A tyrosine on a helix, lying beside an exposed strand, marks the site addressed here on a GNAT family N-acetyltransferase from Macrococcus.

The target sequence was: MIHSKIKEFNKPNWGEWEEFNYHIKDGSIVIAGIVAESRYQTVEIEFLYVDNEYRKQGLAKQLLDYLEIVAKKQGMTSILVNTYSFQAPEFYLKMGYELLFKIEKAFGNVDQYYYRKQI

The starting design, a minibinder of 77 residues, was: QKFSLVINLPKKHKGSKEGIIKFFNLKSEEDFGKLKFEVKDKNGNTYSVNVSSKEELEEALEELEEEKPDEVTVIKR

That tyrosine, the target's Tyr66, lay against the binder's Leu5. The binder's first strand made backbone hydrogen bonds with target Asn21, His23 and Lys25, while its first helix rested on the helix carrying Tyr66. All structures were predicted, and every shift in binding was computed from them rather than measured. Each candidate was compared with the parent sequence, the best design up to that point.

## Candidate 1: E18F+K22P

In the binder's first helix, Glu18 touched target Ile69, as did Lys22, which also formed a salt bridge with target Asp65. Scoring E18F+K22P suggested poorer predicted binding. The phenylalanine found no lasting partner, and the proline kept only Ile69. Losing the salt bridge or straining the helix with proline may have contributed.

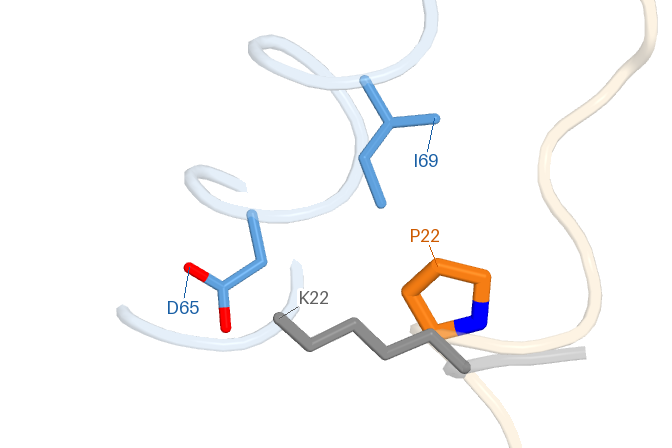
K22P near target Asp65 and Ile69, with the old side chain gray, the new one orange and target residues blue. These views use one predicted model apiece and draw its polar contacts as dashes; the text counts only contacts that most of the models share.

## Candidate 2: F23N

The binder's Phe23, in the same helix, lay against target Ile24 and Gln62 and made a backbone hydrogen bond to the latter. Here F23N sharply lowered predicted binding, and the binder could not be placed reliably. A small polar amide probably could not replace a ring spanning the target's strand and helix.

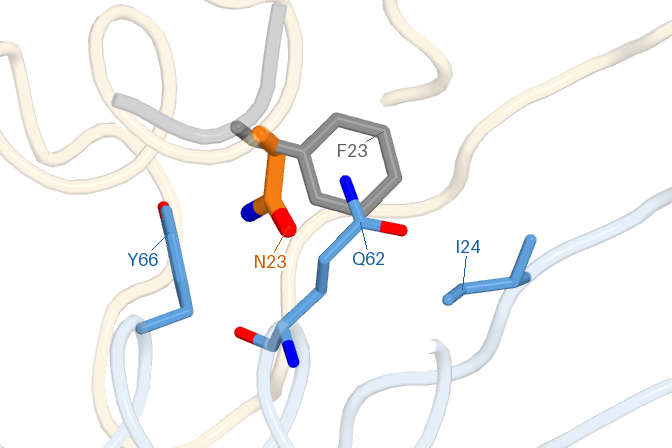
F23N, overlaid on the earlier pose, with target Ile24, Gln62 and Tyr66.

## Candidate 3: K14D

Lys14, in the loop before the binder's first helix, only grazed the target, at Val70 and Gln74 among others. The K14D variant's computed affinity was much higher than the parent's, and it became the parent sequence. Asp14 settled against target Lys73, and the backbones of binder residues 12 and 14 bonded to Gln74, although binder Ser16 lost its bond to Tyr66. Reversing the charge near Lys73 probably let this lysine-rich loop approach more closely.

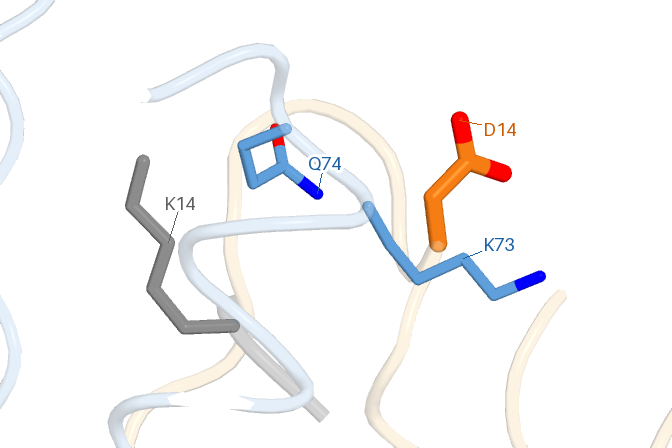
K14D with target Lys73 and Gln74, the old binder overlaid on the new pose.

## Candidate 4: G19F

The binder's helical Gly19 made only glancing contact with target Tyr66 and Ile69. The G19F variant was predicted to be a far weaker binder than the parent. Its ring reached target Gln62 and Tyr66, but Leu5 left Tyr66 and both loop bonds to Gln74 disappeared. The added bulk seems to have wedged the partners apart.

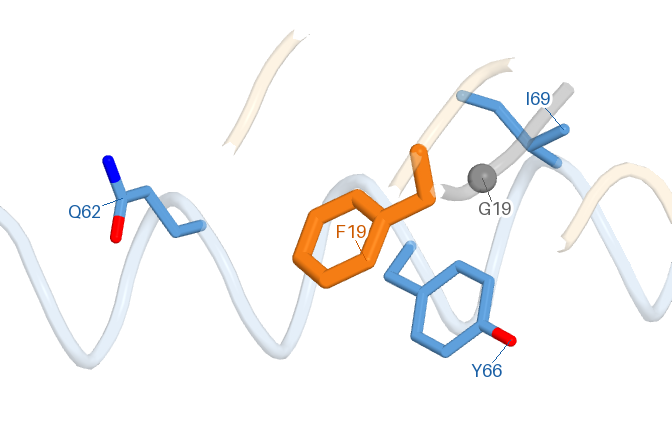
G19F with target Gln62, Tyr66 and Ile69.

## Candidate 5: F3Q+G15M

Phe3, just before the binder's first strand, sat among target Ile24, Asp26, Ile31, Tyr54 and Leu59, while Gly15 in the loop skimmed the target helix. With F3Q+G15M, engagement was expected to be impaired. The glutamine retained only Ile24 and Ile31; the methionine's backbone bonded to target Lys73, but Asp14 lost its bond to Gln74. Poorer filling of a largely nonpolar pocket was one plausible cause, though neither change was tested alone.

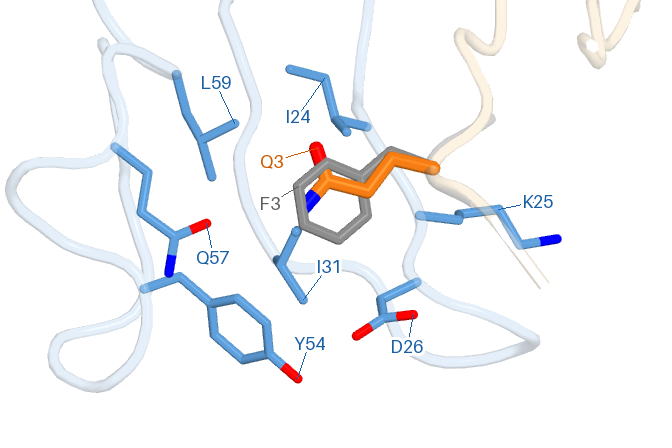
F3Q with target Ile24, Asp26, Ile31, Tyr54 and Leu59.

## Candidate 6: K2L+F23I

The binder's Lys2 brushed target Lys25 and Asp26, and Phe23 bridged target Ile24 and Gln62. Scoring K2L+F23I pointed to much poorer modelled binding. Leu2 made no stable contact, Ile23 touched Tyr66 instead, and both loop bonds to Gln74 were lost. This hinted that position 23 needed the ring's shape as well as its nonpolar character.

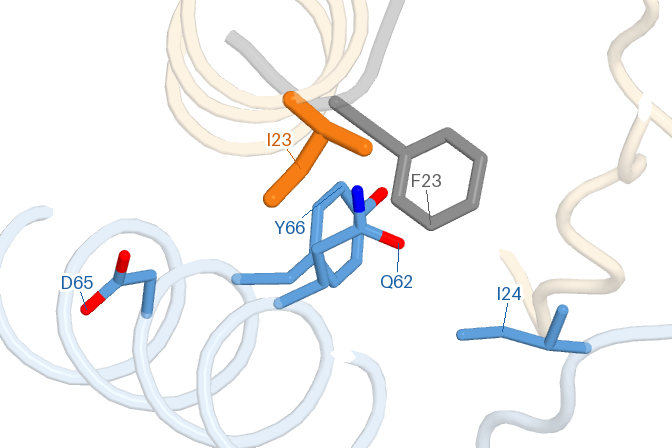
F23I with target Ile24, Gln62, Asp65 and Tyr66.

## Candidate 7: K22L

In this parent, binder Lys22 rested on target Ile69, close to the like-charged Lys61. Here K22L greatly lowered computed binding and left no dependable pose. Relieving the repulsion was apparently not enough. A positive charge near target Asp65 may have mattered, although this parent's model lacked the earlier salt bridge.

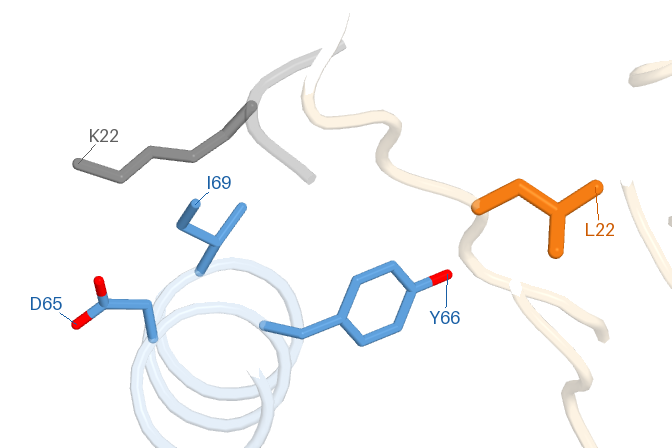
K22L, overlaid on the earlier pose, with target Asp65, Tyr66 and Ile69.

## Candidate 8: S4V+E18Y

The binder's Ser4 paired through its backbone with target Lys25, and its Glu18 now leaned on target Lys73. The S4V+E18Y variant's predicted affinity appeared far lower than the parent's. Its placement was too uncertain for contacts to explain the loss or single out either change.

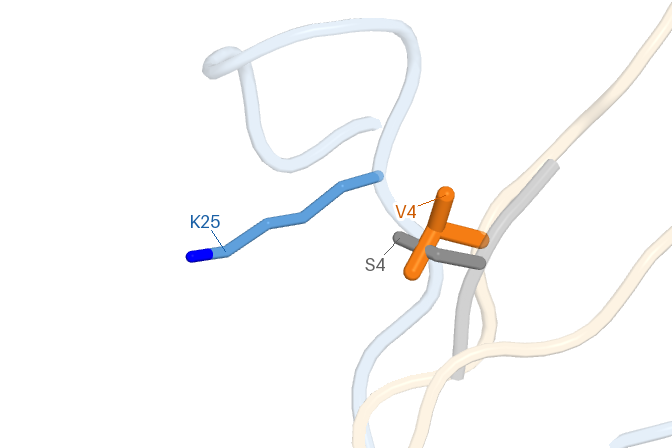
S4V with target Lys25.

## Candidate 9: K12M+K22E

Binder Lys12 made a loop backbone bond to target Gln74, and Lys22 lay on Ile69. The K12M+K22E variant was modelled as a much weaker binder. Met12 held no steady contact, and both loop bonds to Gln74 vanished. Glu22 still touched Ile69 but brought a negative charge beside target Asp65, a likely source of repulsion.

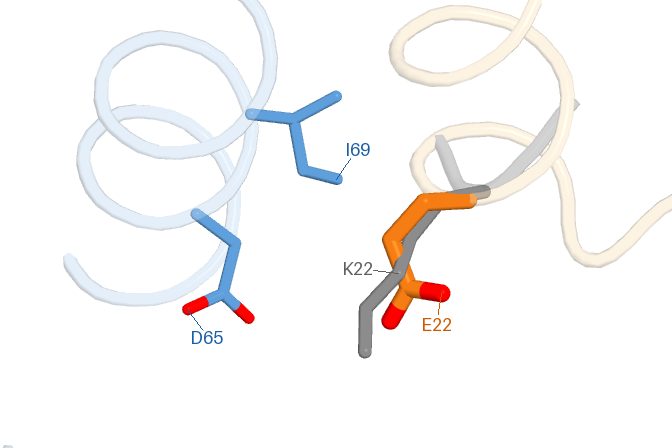
K22E with target Asp65 and Ile69.

## Candidate 10: E18R

The binder's Glu18 lay against the oppositely charged target Lys73. With E18R, engagement was predicted to be severely impaired. The arginine reached target Ile69 but put positive charge near Lys73, and Asp14 lost its bond to Gln74. Repulsion probably outweighed the new packing.

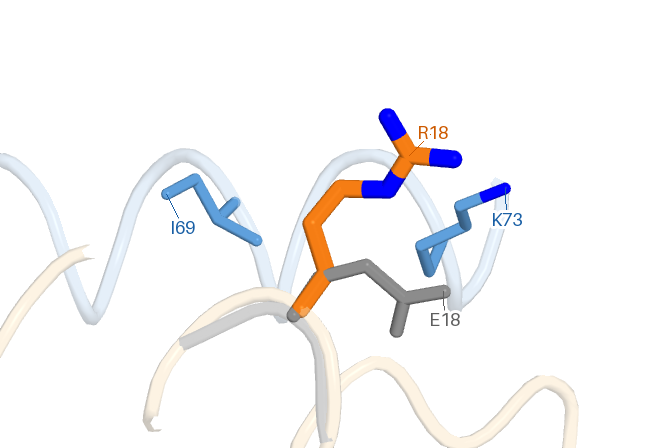
E18R with target Ile69 and Lys73.

## Candidate 11: L5E+V6I

In the binder's strand, Leu5 touched Tyr66, while Val6 paired with target His23 and nestled against it and Lys25. Scoring L5E+V6I suggested far poorer predicted binding, with no trustworthy pose. Burying a carboxylate against Tyr66 seemed more disruptive than lengthening valine by a carbon, but the two effects were not separated.

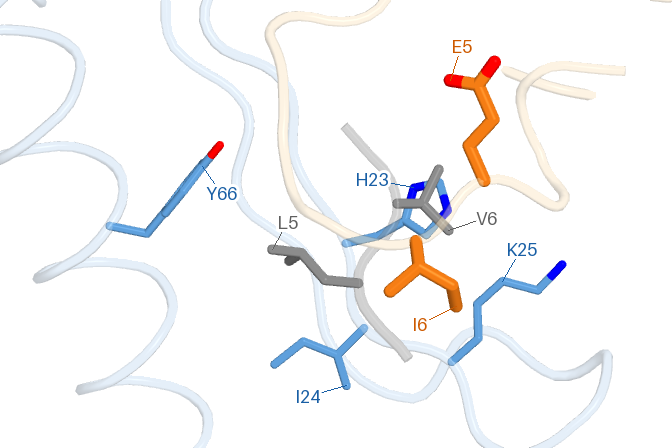
L5E and V6I with target His23, Ile24, Lys25 and Tyr66.

## Candidate 12: V6F+F23A

This pair altered binder Val6, on target His23 and Lys25, and binder Phe23, on Ile24 and Gln62. Here V6F+F23A steeply lowered modelled binding, and the complex could not be predicted with confidence. Removing the ring at 23 probably left a gap, and the ring at 6 may have crowded the strands.

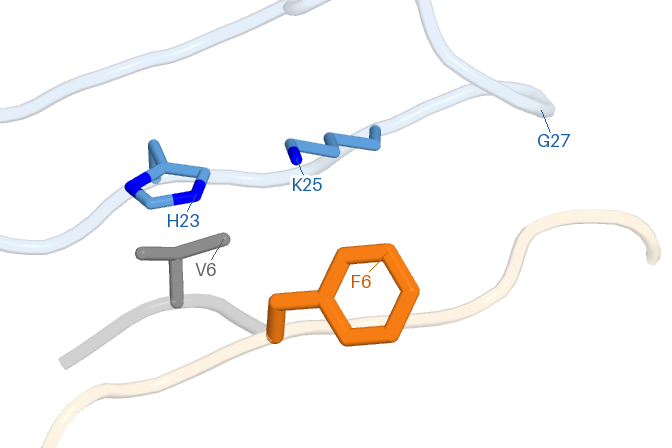
V6F with target His23, Lys25 and Gly27.

## Candidate 13: E18Q

This change neutralized binder Glu18, the neighbor of target Lys73. Seemingly, the E18Q variant's computed affinity was about the same, and the parent was retained. Glutamine kept the contact with Lys73, suggesting that a negative charge was dispensable if the size and polar character remained.

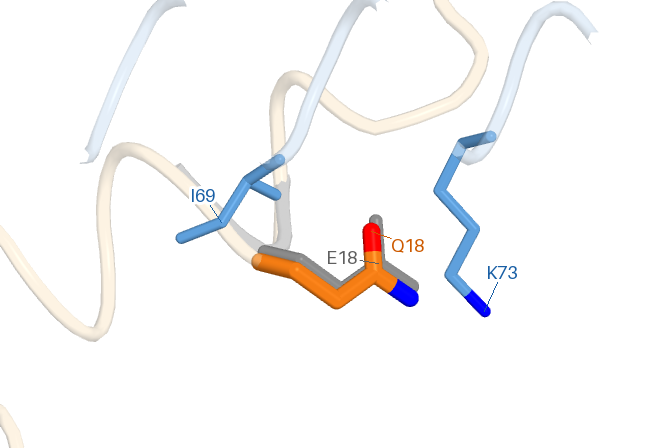
E18Q with target Ile69 and Lys73.

## Candidate 14: F3W

Binder Phe3 occupied the pocket that included target Ile31, Tyr54 and Leu59. The F3W variant was predicted to be a weaker binder. Tryptophan gained target Gln57 but lost Tyr54, and Lys12 no longer bonded to Gln74. The larger ring may have shifted the binder's seating.

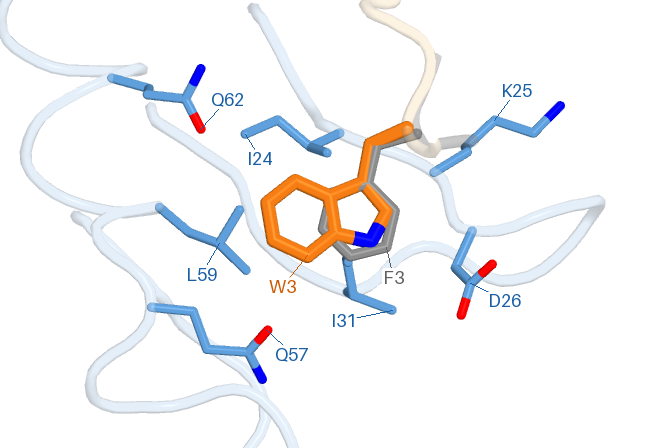
F3W with target Ile24, Ile31, Gln57 and Leu59.

## Candidate 15: N8E+S16H

Asn8 in the binder's strand bonded to the backbone of target Glu19 and Asn21, while helical Ser16 scarcely reached Tyr66 and Val70. With N8E+S16H, engagement was expected to be enhanced, and both changes entered the parent sequence. Glu8 kept the backbone pairing with Asn21 and bonded to target His23. His16 fitted against target Tyr22, Tyr66 and Val70 and hydrogen-bonded to Tyr66. Either set of contacts could have supplied the gain.

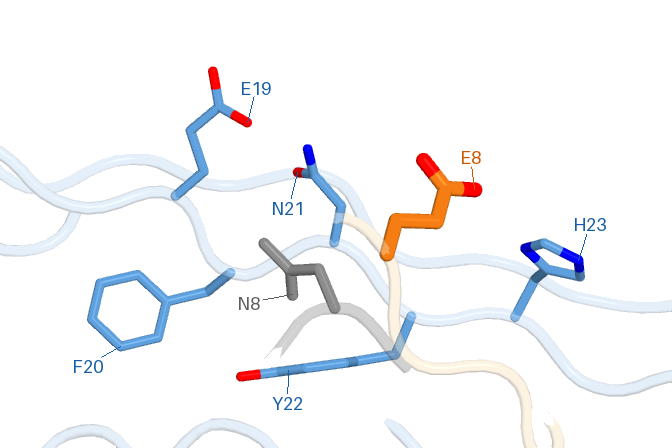
N8E with target Glu19, Asn21 and His23.

## Candidate 16: L9F+G15Y

In the binder's loop, Leu9 lightly touched target Glu19, and Gly15 skimmed target Ile69, Val70 and Lys73. Scoring L9F+G15Y indicated much poorer computed binding. Neither ring found a steady partner, and the bonds from Glu8 to His23 and from Lys12 to Gln74 disappeared. The bulky residues may have distorted the loop.

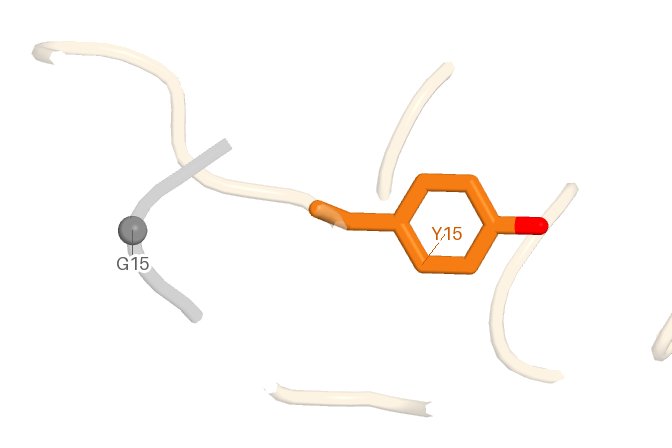
G15Y, with the old binder overlaid on the new pose.

## Candidate 17: E18R

Binder Glu18 still contacted target Lys73 in the updated parent. Here E18R again lowered predicted binding greatly. Arginine sat near Lys73, and the hydrogen bonds from Glu8 to His23 and from Lys12 to Gln74 were lost. The same result in two backgrounds strengthened the case for repulsion.

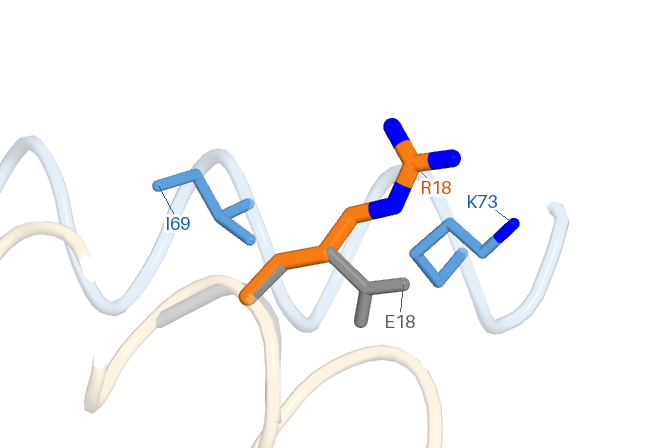
E18R with target Ile69 and Lys73.

## Candidate 18: H16Y

Binder His16 touched target Tyr22, Tyr66 and Val70 and bonded to Tyr66. The H16Y variant's modelled affinity was lower than the parent's. Tyrosine kept only Val70, and Lys12 lost its bond to Gln74. Histidine's compact ring, with its hydrogen-bonding nitrogens, apparently suited this space better.

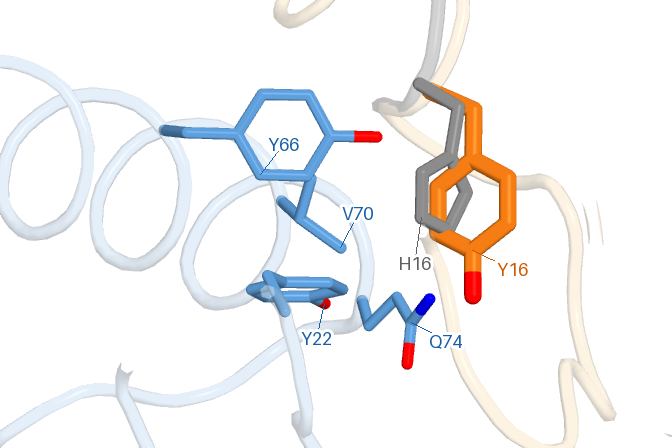
H16Y with target Tyr22, Tyr66, Val70 and Gln74.

## Candidate 19: F3Y

This change added a hydroxyl to binder Phe3, among target Ile24, Asp26, Ile31, Tyr54 and Leu59. The F3Y variant was about equal to the parent in predicted binding and was not carried forward. Tyrosine preserved those contacts and bonded to target Gln57, a gain perhaps offset by stripping water from the hydroxyl.

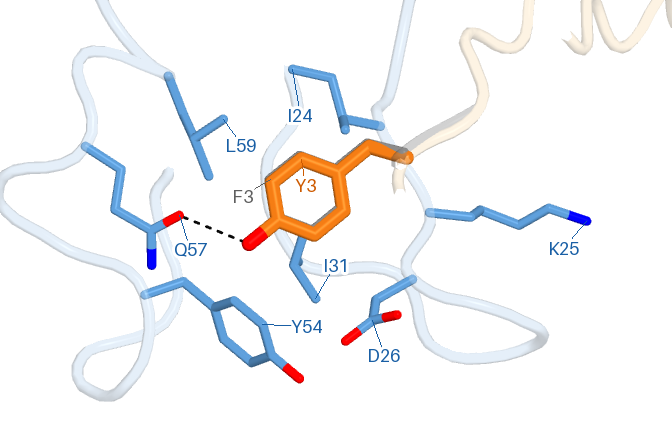
F3Y with target Ile24, Ile31, Tyr54, Gln57 and Leu59.

## The resulting design

The best design carried N8E+K14D+S16H and was predicted to bind far better than the starting design, through a confidently modelled interface.

Its sequence was: QKFSLVIELPKKHDGHKEGIIKFFNLKSEEDFGKLKFEVKDKNGNTYSVNVSSKEELEEALEELEEEKPDEVTVIKR

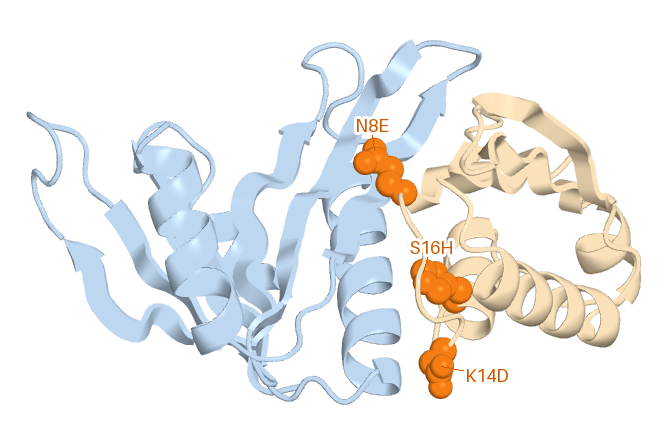
The final complex, with the target pale blue, the binder pale orange and the side chains of N8E, K14D and S16H as orange spheres.

The predictions favored a binder whose residues 4, 6 and 8 paired with the target's exposed strand, with nonpolar Leu5 against target Tyr66. Binder position 3 preferred phenylalanine or tyrosine to the larger tryptophan, and every candidate lacking Phe23 fared much worse. Histidine at 16 and glutamate at 8 were favored as a pair, with histidine preferred to tyrosine.

Along the target helix, the predictions favored aspartate at binder position 14 and glutamate or glutamine at 18, both facing target Lys73, and lysine at 22 near target Asp65. They argued against positive charge beside Lys73, a bulky ring in place of binder Gly19, and changes that pulled the binder's loop backbone away from target Gln74.